# Mutating a nanobody against a DUF3297 family protein

The target is a DUF3297 family protein from Limnohabitans.

Target sequence: MTDTTRPELPDHLSIDPRSPHFVAAIFEHDIGIRFNGKERADVEEYCISEGWIKVPAGKTVDRKGNPLMLKLKGKVEAFYK

Starting nanobody, numbered sequentially along the chain: QVQLVESGGGLVQAGGSLRLSCAASGYTSGIKLMGWYRQAPGKERELVAGINIRRGSTYYADSVKGRFTISRDNAKNTVYLQMNSLKPEDTAVYYCAALSLERGFKMYWGQGTQVTVSS

Backbone model:
């Protein structure tokens, strides 16, 4: 009988529930994200194989309240805490 | 360092309505998403509705689309779930949840509020 309480961390994960890369079961666990060897805050989306994260570009928003997003290229690592 | 307090649950007849509230307190600056999960006895917890705190974009499970509405009051750090046209199948403990991005992904949970829908 397999333990299904901690699913394998996906290569591509987004916090946006409308995204095809949103996986609700993953967020029931505490997850760390490293970018170029350092733990990173405010990561809204990552892709390990393509090597990028998406983070907001500060606190400025457009007229619809959407933050400006940056796609940062580098080494991405995700892990359960 | 985030506390979530739910309110508004109770017993209601089928076809009725309830409004759940969830107030967040503590260190809330990292919270980007809030929402509601529910768990019926003997079933897995399921995401019912979610809202992006800054963008206002919403998500609904198919089983509640058109009947439930999630909304926010950012000044009060509070989200609401308006539940209309309730069915016995909606009977569950409803948990408020908040996703913080301060240190990776950290989900905070409320203690849950019982919703019981009688036929």
């Amino acid at each position: 009988m397999t333990d299904t309480t901690r699913p394998e961390l996906p290569d591509h994960l987004s916090i946006d529930p409308r995204s095809p890369h949103f996986v609700a079961a993953i967020f029931e666990h505490d997850i760390g994200i490293r970018f170029n060897g350092k733990e990173r805050a405010d990561v809204e989306e990552y892709c390990i194989s393509e090597g990028w994260i998406k983070v907001p570009a500060g606190k400025t928003v457009d007229r619809k309240g959407n933050p400006l997003m940056l796609k940062l290229k580098g080494k991405v690592e995700a892990f359960y805490k | 360092q985030v506390q979530l307090v739910e309110s508004g649950g109770g017993l209601v007849q089928a076809g009725g309505s309830l409004r759940l509230s969830c107030a967040a307190s503590g260190y809330t600056s990292g919270i980007k998403l809030m929402g509601w999960y529910r768990q019926a006895p003997g079933k897995e917890r399921e995401l019912v509705a979610g809202i992006n705190i800054r963008r206002g974009s919403t998500y609904y499970a198919d089983s509640v689309k058109g009947r439930f509405t999630i909304s926010r009051d950012n000044a009060k750090n509070t989200v609401y779930l308006q539940m209309n046209s309730l069915k016995p199948e909606d009977t569950a403990v409803y948990y408020c949840a908040a996703l913080s991005l301060e240190r990776g992904f950290k989900m905070y949970w409320g203690q849950g509020t019982q919703v019981t829908v009688s036929s």

Every structure and every effect on binding described here was predicted by computation, and none was measured.

## 1. N52R

The binder's N52, in CDR2, had no lasting contact with the target. With arginine there, the design ranked better and became the incumbent. R52 lay against target I15 and formed salt bridges with D16 and E44, although binder L33 lost contact with I15. The long, positive side chain probably reached carboxylates that asparagine could not.

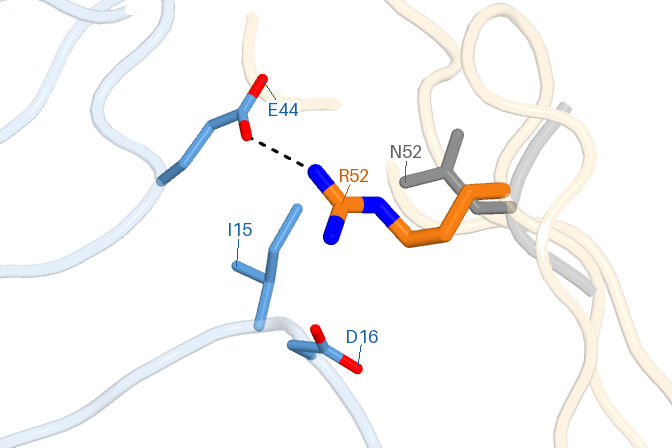
N52R beside target I15, D16 and E44, with the old side chain gray, the new one orange and target residues blue. Throughout, dashed lines are the polar contacts of just the one model drawn; a bond that most other predictions lack is treated as absent in the text.

## 2. F105Y

In CDR3, F105 sat among the target's L13, I15, F27, I31, I33 and Y46, its backbone hydrogen-bonded to that of I31. Tyrosine improved predicted binding and was carried forward. It kept these contacts, added packing against target V43 and hydrogen-bonded to the V43 backbone. The hydroxyl apparently found a polar partner at the edge of a hydrophobic pocket without displacing the ring.

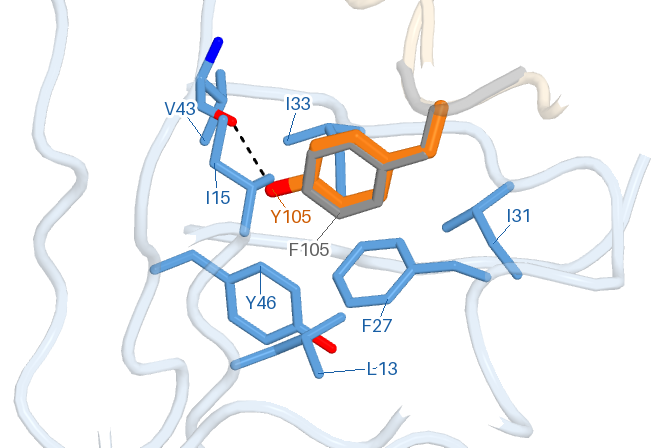
F105Y among target L13, I15, F27, I31, I33, V43 and Y46.

## 3. M107W

M107, also in CDR3, rested against target F27. The tryptophan design was far inferior by the score and was dropped. W107 still touched F27, but binder Y105 no longer did, suggesting that the bulky indole disturbed the packing of its neighbor.

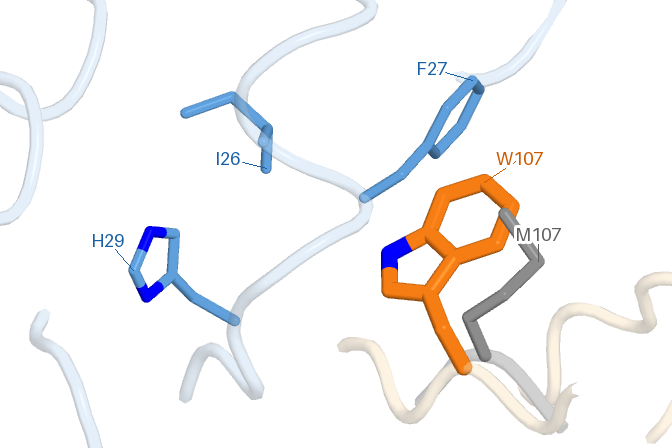
M107W near target I26, F27 and H29.

## 4. L33H

The incumbent's L33, in CDR1, contacted target P17. Histidine ranked far worse and was not kept. H33 preserved that contact, but the binder lost salt bridges from K32 to target D42 and from R55 to target E44, and K32 replaced R52 against target I15. The cost may have come from this rearrangement of surrounding residues.

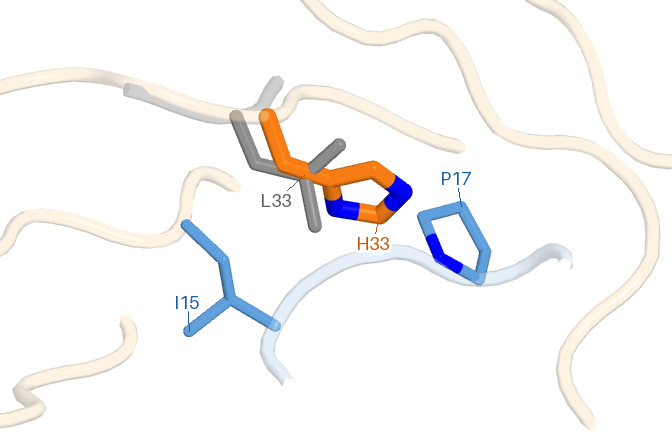
L33H beside target I15 and P17.

## 5. Y105H

Histidine replaced Y105, which filled the target's hydrophobic pocket and bonded to the I31 and V43 backbones. Predicted binding was greatly reduced, and tyrosine stayed. The binder shifted, and H105 kept the hydrogen bonds but lost packing with target L13, I15, V43 and Y46. The smaller, more polar ring probably left the pocket underfilled.

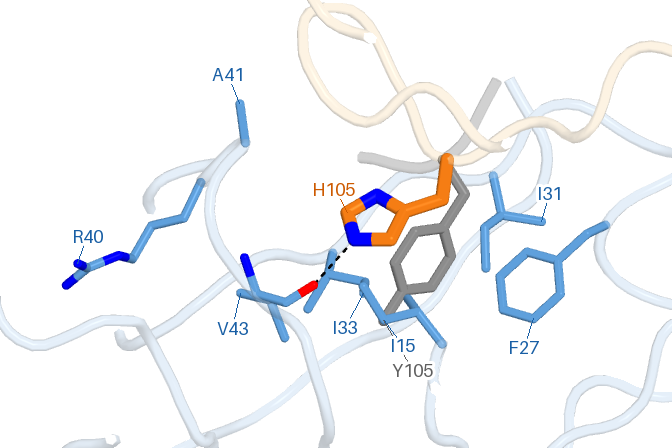
Y105H with target I15, F27, I31, I33, R40, A41 and V43.

## 6. Y105N

The same pocket-filling tyrosine was changed to asparagine. This design ranked far below the incumbent. No reliable binding arrangement was predicted, so its contacts could not be read, but a short amide seems a poor substitute for an aromatic ring among nonpolar side chains.

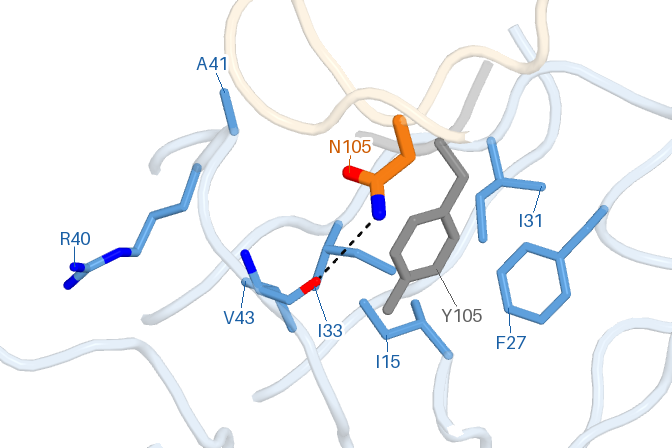
Y105N with target I15, F27, I31, I33, R40, A41 and V43.

## 7. L33H, R55Y and Y105T

These mutations replaced L33, beside target P17; CDR2's R55, which paired with target E44 and touched P67; and Y105 in the pocket. The result was far inferior by the score and was discarded. In a shifted complex, H33 only grazed target I15 and P17, while Y55 lay along K59, V61 and P67 and bonded to the G58 backbone. T105 retained pocket packing only with F27 and I31. Underfilling was a plausible cause, although no mutation could be blamed separately.

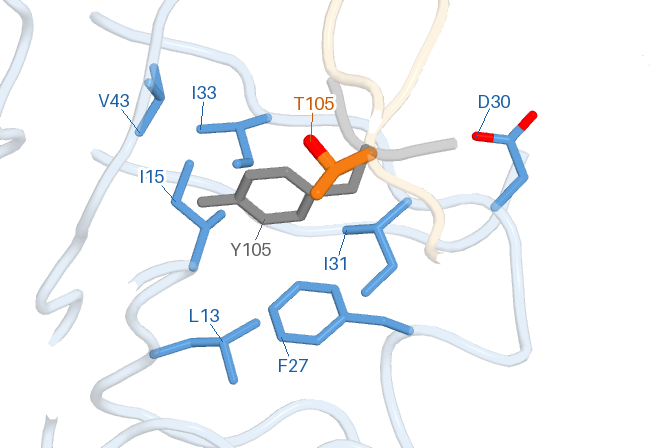
Y105T with target L13, I15, F27, D30, I31, I33 and V43.

## 8. M107A

The methionine against target F27 was shortened to alanine. The design ranked worse, leaving the incumbent in place. A107 still reached F27, but binder W109 lost contact with target E28, and the salt bridge from binder K32 to target D42 disappeared. Together with the tryptophan result, this suggested that the position suits a medium-sized side chain.

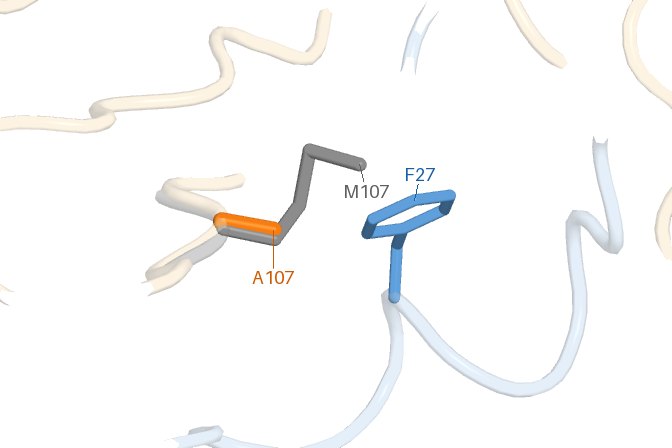
M107A beside target F27.

## 9. K32M, R54W and K106A

Binder K32 and K106 formed salt bridges with target D42 and D30, respectively, while R54 only brushed G58, K59, V61 and P67. Mutating all three sharply reduced predicted binding, and the incumbent stood. The complex could not be modelled with confidence. Removing so much positive charge near an acidic surface may have mattered, but the individual effects were unresolved.

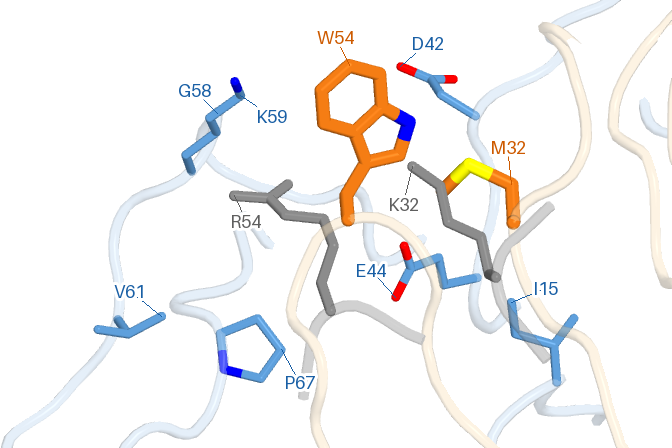
R54W and K32M with target I15, D42, E44, G58, K59, V61 and P67.

## 10. T58D, L99F and Y105E

The binder's T58 backbone bonded to target R18, L99 touched target I15 and F27, and Y105 occupied the adjoining pocket. The triple mutant ranked far worse and was set aside. Its placement on the target was uncertain. Burying glutamate among hydrophobic residues would be costly, though the other mutations may have contributed.

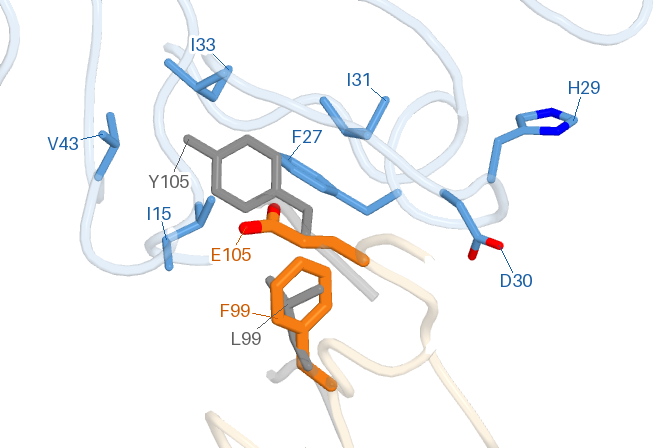
Y105E and L99F with target I15, F27, H29, D30, I31, I33 and V43.

## 11. R52K, Y59I and Y105R

This design altered R52, which bridged to target D16 and E44; Y59, which lay against target P17; and the pocket residue Y105. It was far inferior to the incumbent by the score. No dependable complex emerged. Exchanging the buried ring for a charge was one possible cause, inseparable here from the CDR2 mutations.

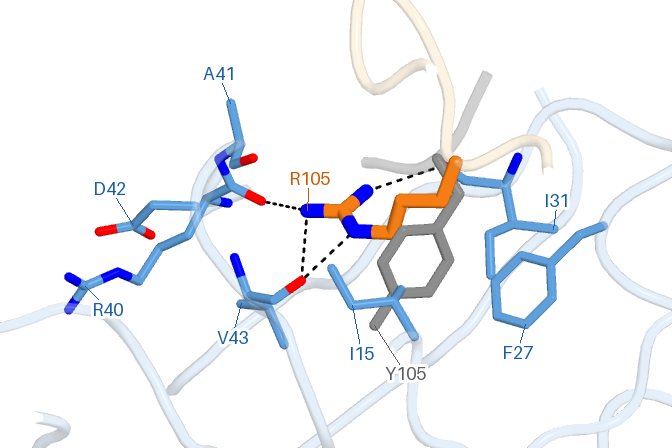
Y105R with target I15, F27, I31, R40, A41, D42 and V43.

## 12. L101N

L101, in CDR3, contacted target I15, D42 and E44 and made a backbone hydrogen bond with D42. Asparagine reduced predicted binding and was not adopted. N101 kept the D42 interactions and bonded to the target's V43 backbone, but lost I15 and E44. In this arrangement, the added bond apparently did not repay the lost packing.

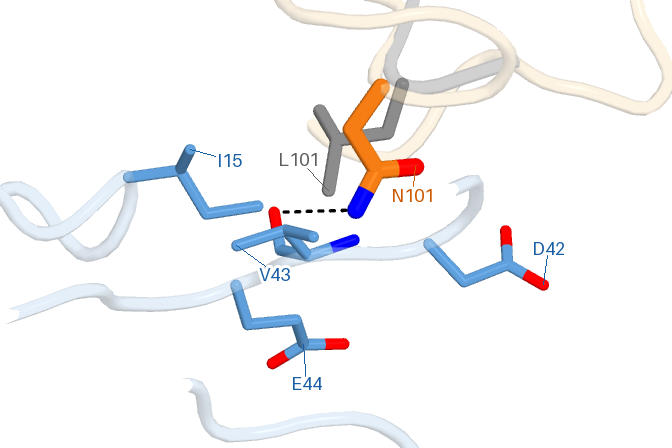
L101N with target I15, D42, V43 and E44.

## 13. L33H, R55F and L101Q

Before mutation, binder L33 touched target P17, R55 met E44 and P67, and L101 lay against I15, D42 and E44. The combination ranked better and became the incumbent. The binder shifted: H33 contacted target I15, D16 and P17, F55 nestled against P56, K59, V61 and P67, and Q101 touched A41.

The proline and valine surfaces offered a plausible seat for phenylalanine, but no mutation could be credited alone. L33H had ranked far worse by itself, so its effect may depend on its companions and the new orientation.

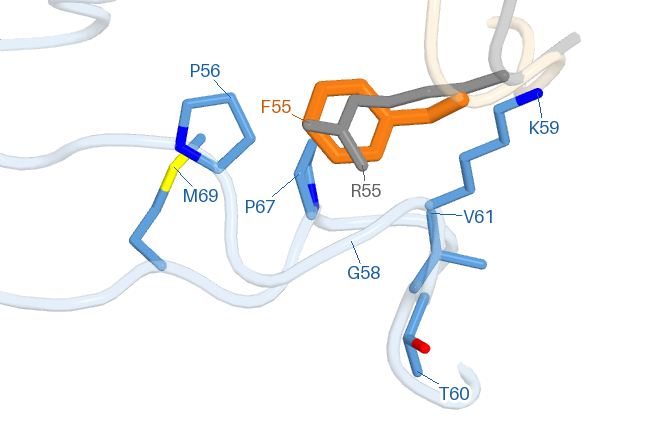
R55F, with the old binder overlaid on the new pose, near target P56, G58, K59, T60, V61, P67 and M69.

## 14. R54G, Y105T and M107L

In the new incumbent, R54 touched target P56 and bonded to the G58 backbone, Y105 contacted I15, F27, I33 and V43, and M107 met F22 and F27. Replacing all three ranked worse, and none was retained. G54 made no persistent contact, T105 kept only F27 as a packing partner, and L107 exchanged F22 for A24. Lost packing at several sites probably shared responsibility.

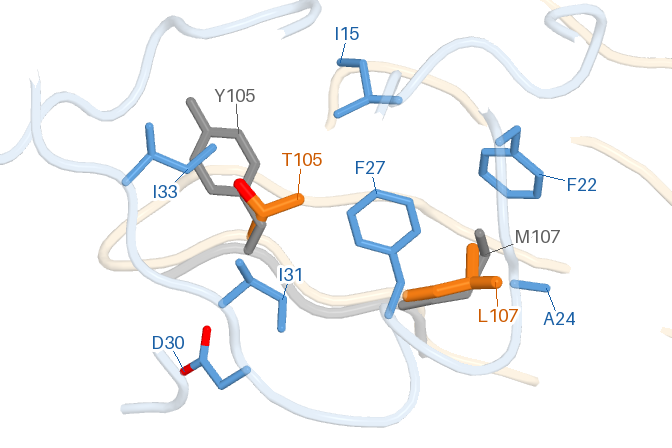
Y105T and M107L with target I15, F22, A24, F27, D30, I31 and I33.

## 15. M107W

Tryptophan was tried in the shifted complex, where M107 touched target F22 and F27 and bonded to the F27 backbone. Predicted binding fell steeply, so methionine remained. W107 kept those interactions and added target P17, but binder K32 and H33 both lost I15, and H33 also lost D16. Extra bulk again seemed to disrupt packing elsewhere.

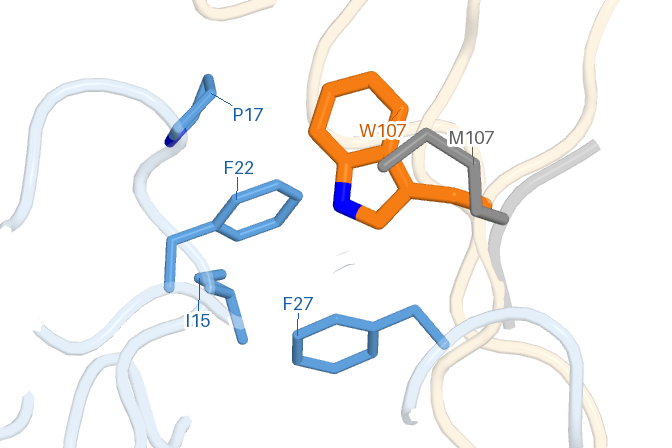
M107W with target I15, P17, F22 and F27.

## 16. G104P

The backbone of G104, in CDR3, hydrogen-bonded to target D30. Proline was far inferior by the score and was not carried forward. P104 touched target D30 and K81, but the bond vanished, as did CDR1 contacts with target I15 and A41. Proline lacks a backbone NH and restricts loop geometry, either of which could have hurt.

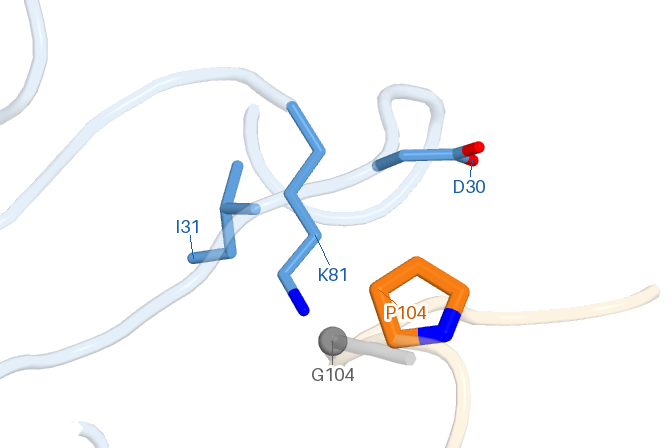
G104P beside target D30, I31 and K81.

## 17. K106R

Binder K106 lay against target D30 and bonded to the E28 backbone. With arginine, predicted binding was essentially unchanged, and the incumbent kept lysine. R106 touched target H29 and formed a salt bridge with D30, while the E28 bond and binder G104's bond to D30 were lost. These gains and losses may have cancelled.

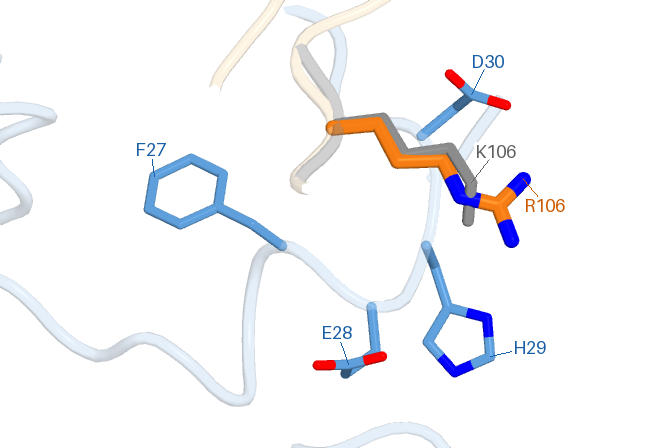
K106R with target F27, E28, H29 and D30.

## 18. G104N

The glycine bonded to target D30 was replaced by asparagine. The design ranked far worse, and glycine stayed. Like proline, N104 touched target D30 and K81 while the backbone bond and CDR1 contacts with I15 and A41 disappeared. Because asparagine retains its NH, the shared problem was more likely crowding or a loop conformation that favors glycine.

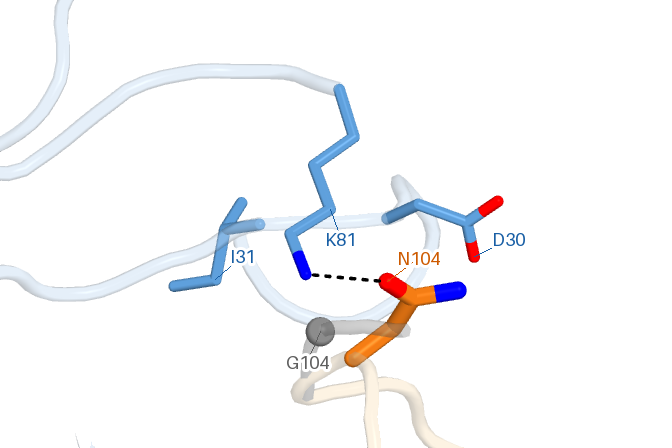
G104N beside target D30, I31 and K81.

## 19. Y59I, R103H and Y105R

Binder Y59 contacted target P17 and R18, R103 formed a salt bridge with D30 and touched K81, and Y105 filled the pocket. Mutating them together greatly reduced predicted binding, and the incumbent held. I59 kept its contacts, but H103 retained only a backbone bond to K81. R105 entered the pocket and bonded to the target's I31, R40, A41 and V43 backbones. Those bonds may not have compensated for a buried charge and the lost salt bridge, whose effects were not separated.

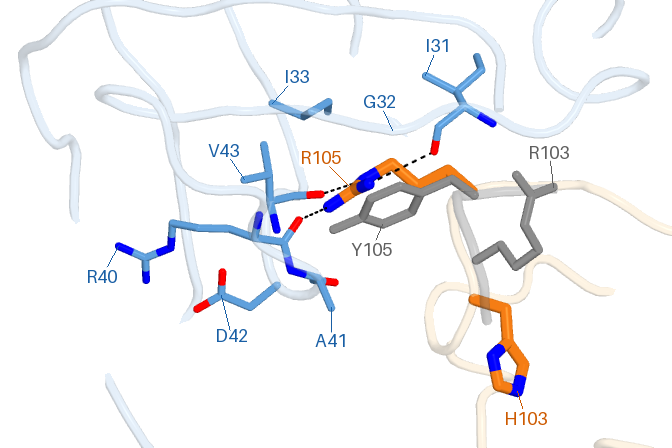
Y105R and R103H with target I31, G32, I33, R40, A41, D42 and V43.

## What the predictions favor

Design 13 was the best overall, carrying L33H, N52R, R55F, L101Q and F105Y. It ranked far better than the starting nanobody, and its interface was predicted with confidence.

Its sequence: QVQLVESGGGLVQAGGSLRLSCAASGYTSGIKHMGWYRQAPGKERELVAGIRIRFGSTYYADSVKGRFTISRDNAKNTVYLQMNSLKPEDTAVYYCAALSQERGYKMYWGQGTQVTVSS

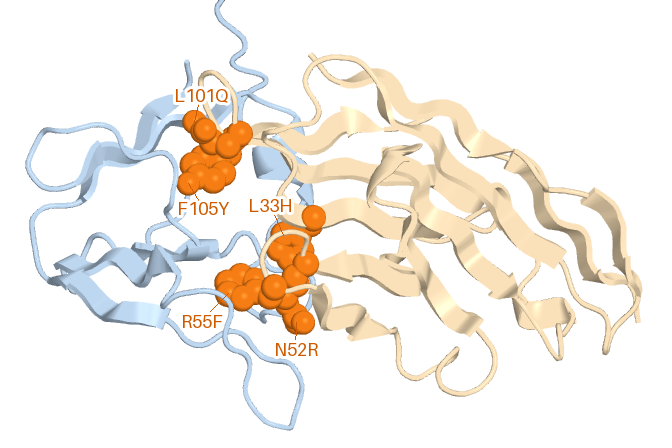
The whole final complex, with the target pale blue, the binder pale orange and side chains that differ from the start as orange spheres.

The predictions favored an interface anchored by CDR3. Tyrosine at binder position 105 filled the pocket around target I15, F27, I33 and V43 while hydrogen-bonding to the backbone at its edge. Glycine was preferred at 104 and methionine at 107, with L99 also covering target I15 and F27. Near target D30, R103 supplied a salt bridge, and lysine and arginine served about equally at 106.

In CDR2, arginine at 52 was favored, pairing with target D16. F55, against the target's P56, V61 and P67 patch, was supported only in combination with H33 and Q101.

The predictions argued against small or charged residues at binder position 105, proline or asparagine at 104, tryptophan or alanine at 107, and L33H or L101N alone. Added contacts at a mutated residue were of little use when they came with lost packing around target I15 and F27.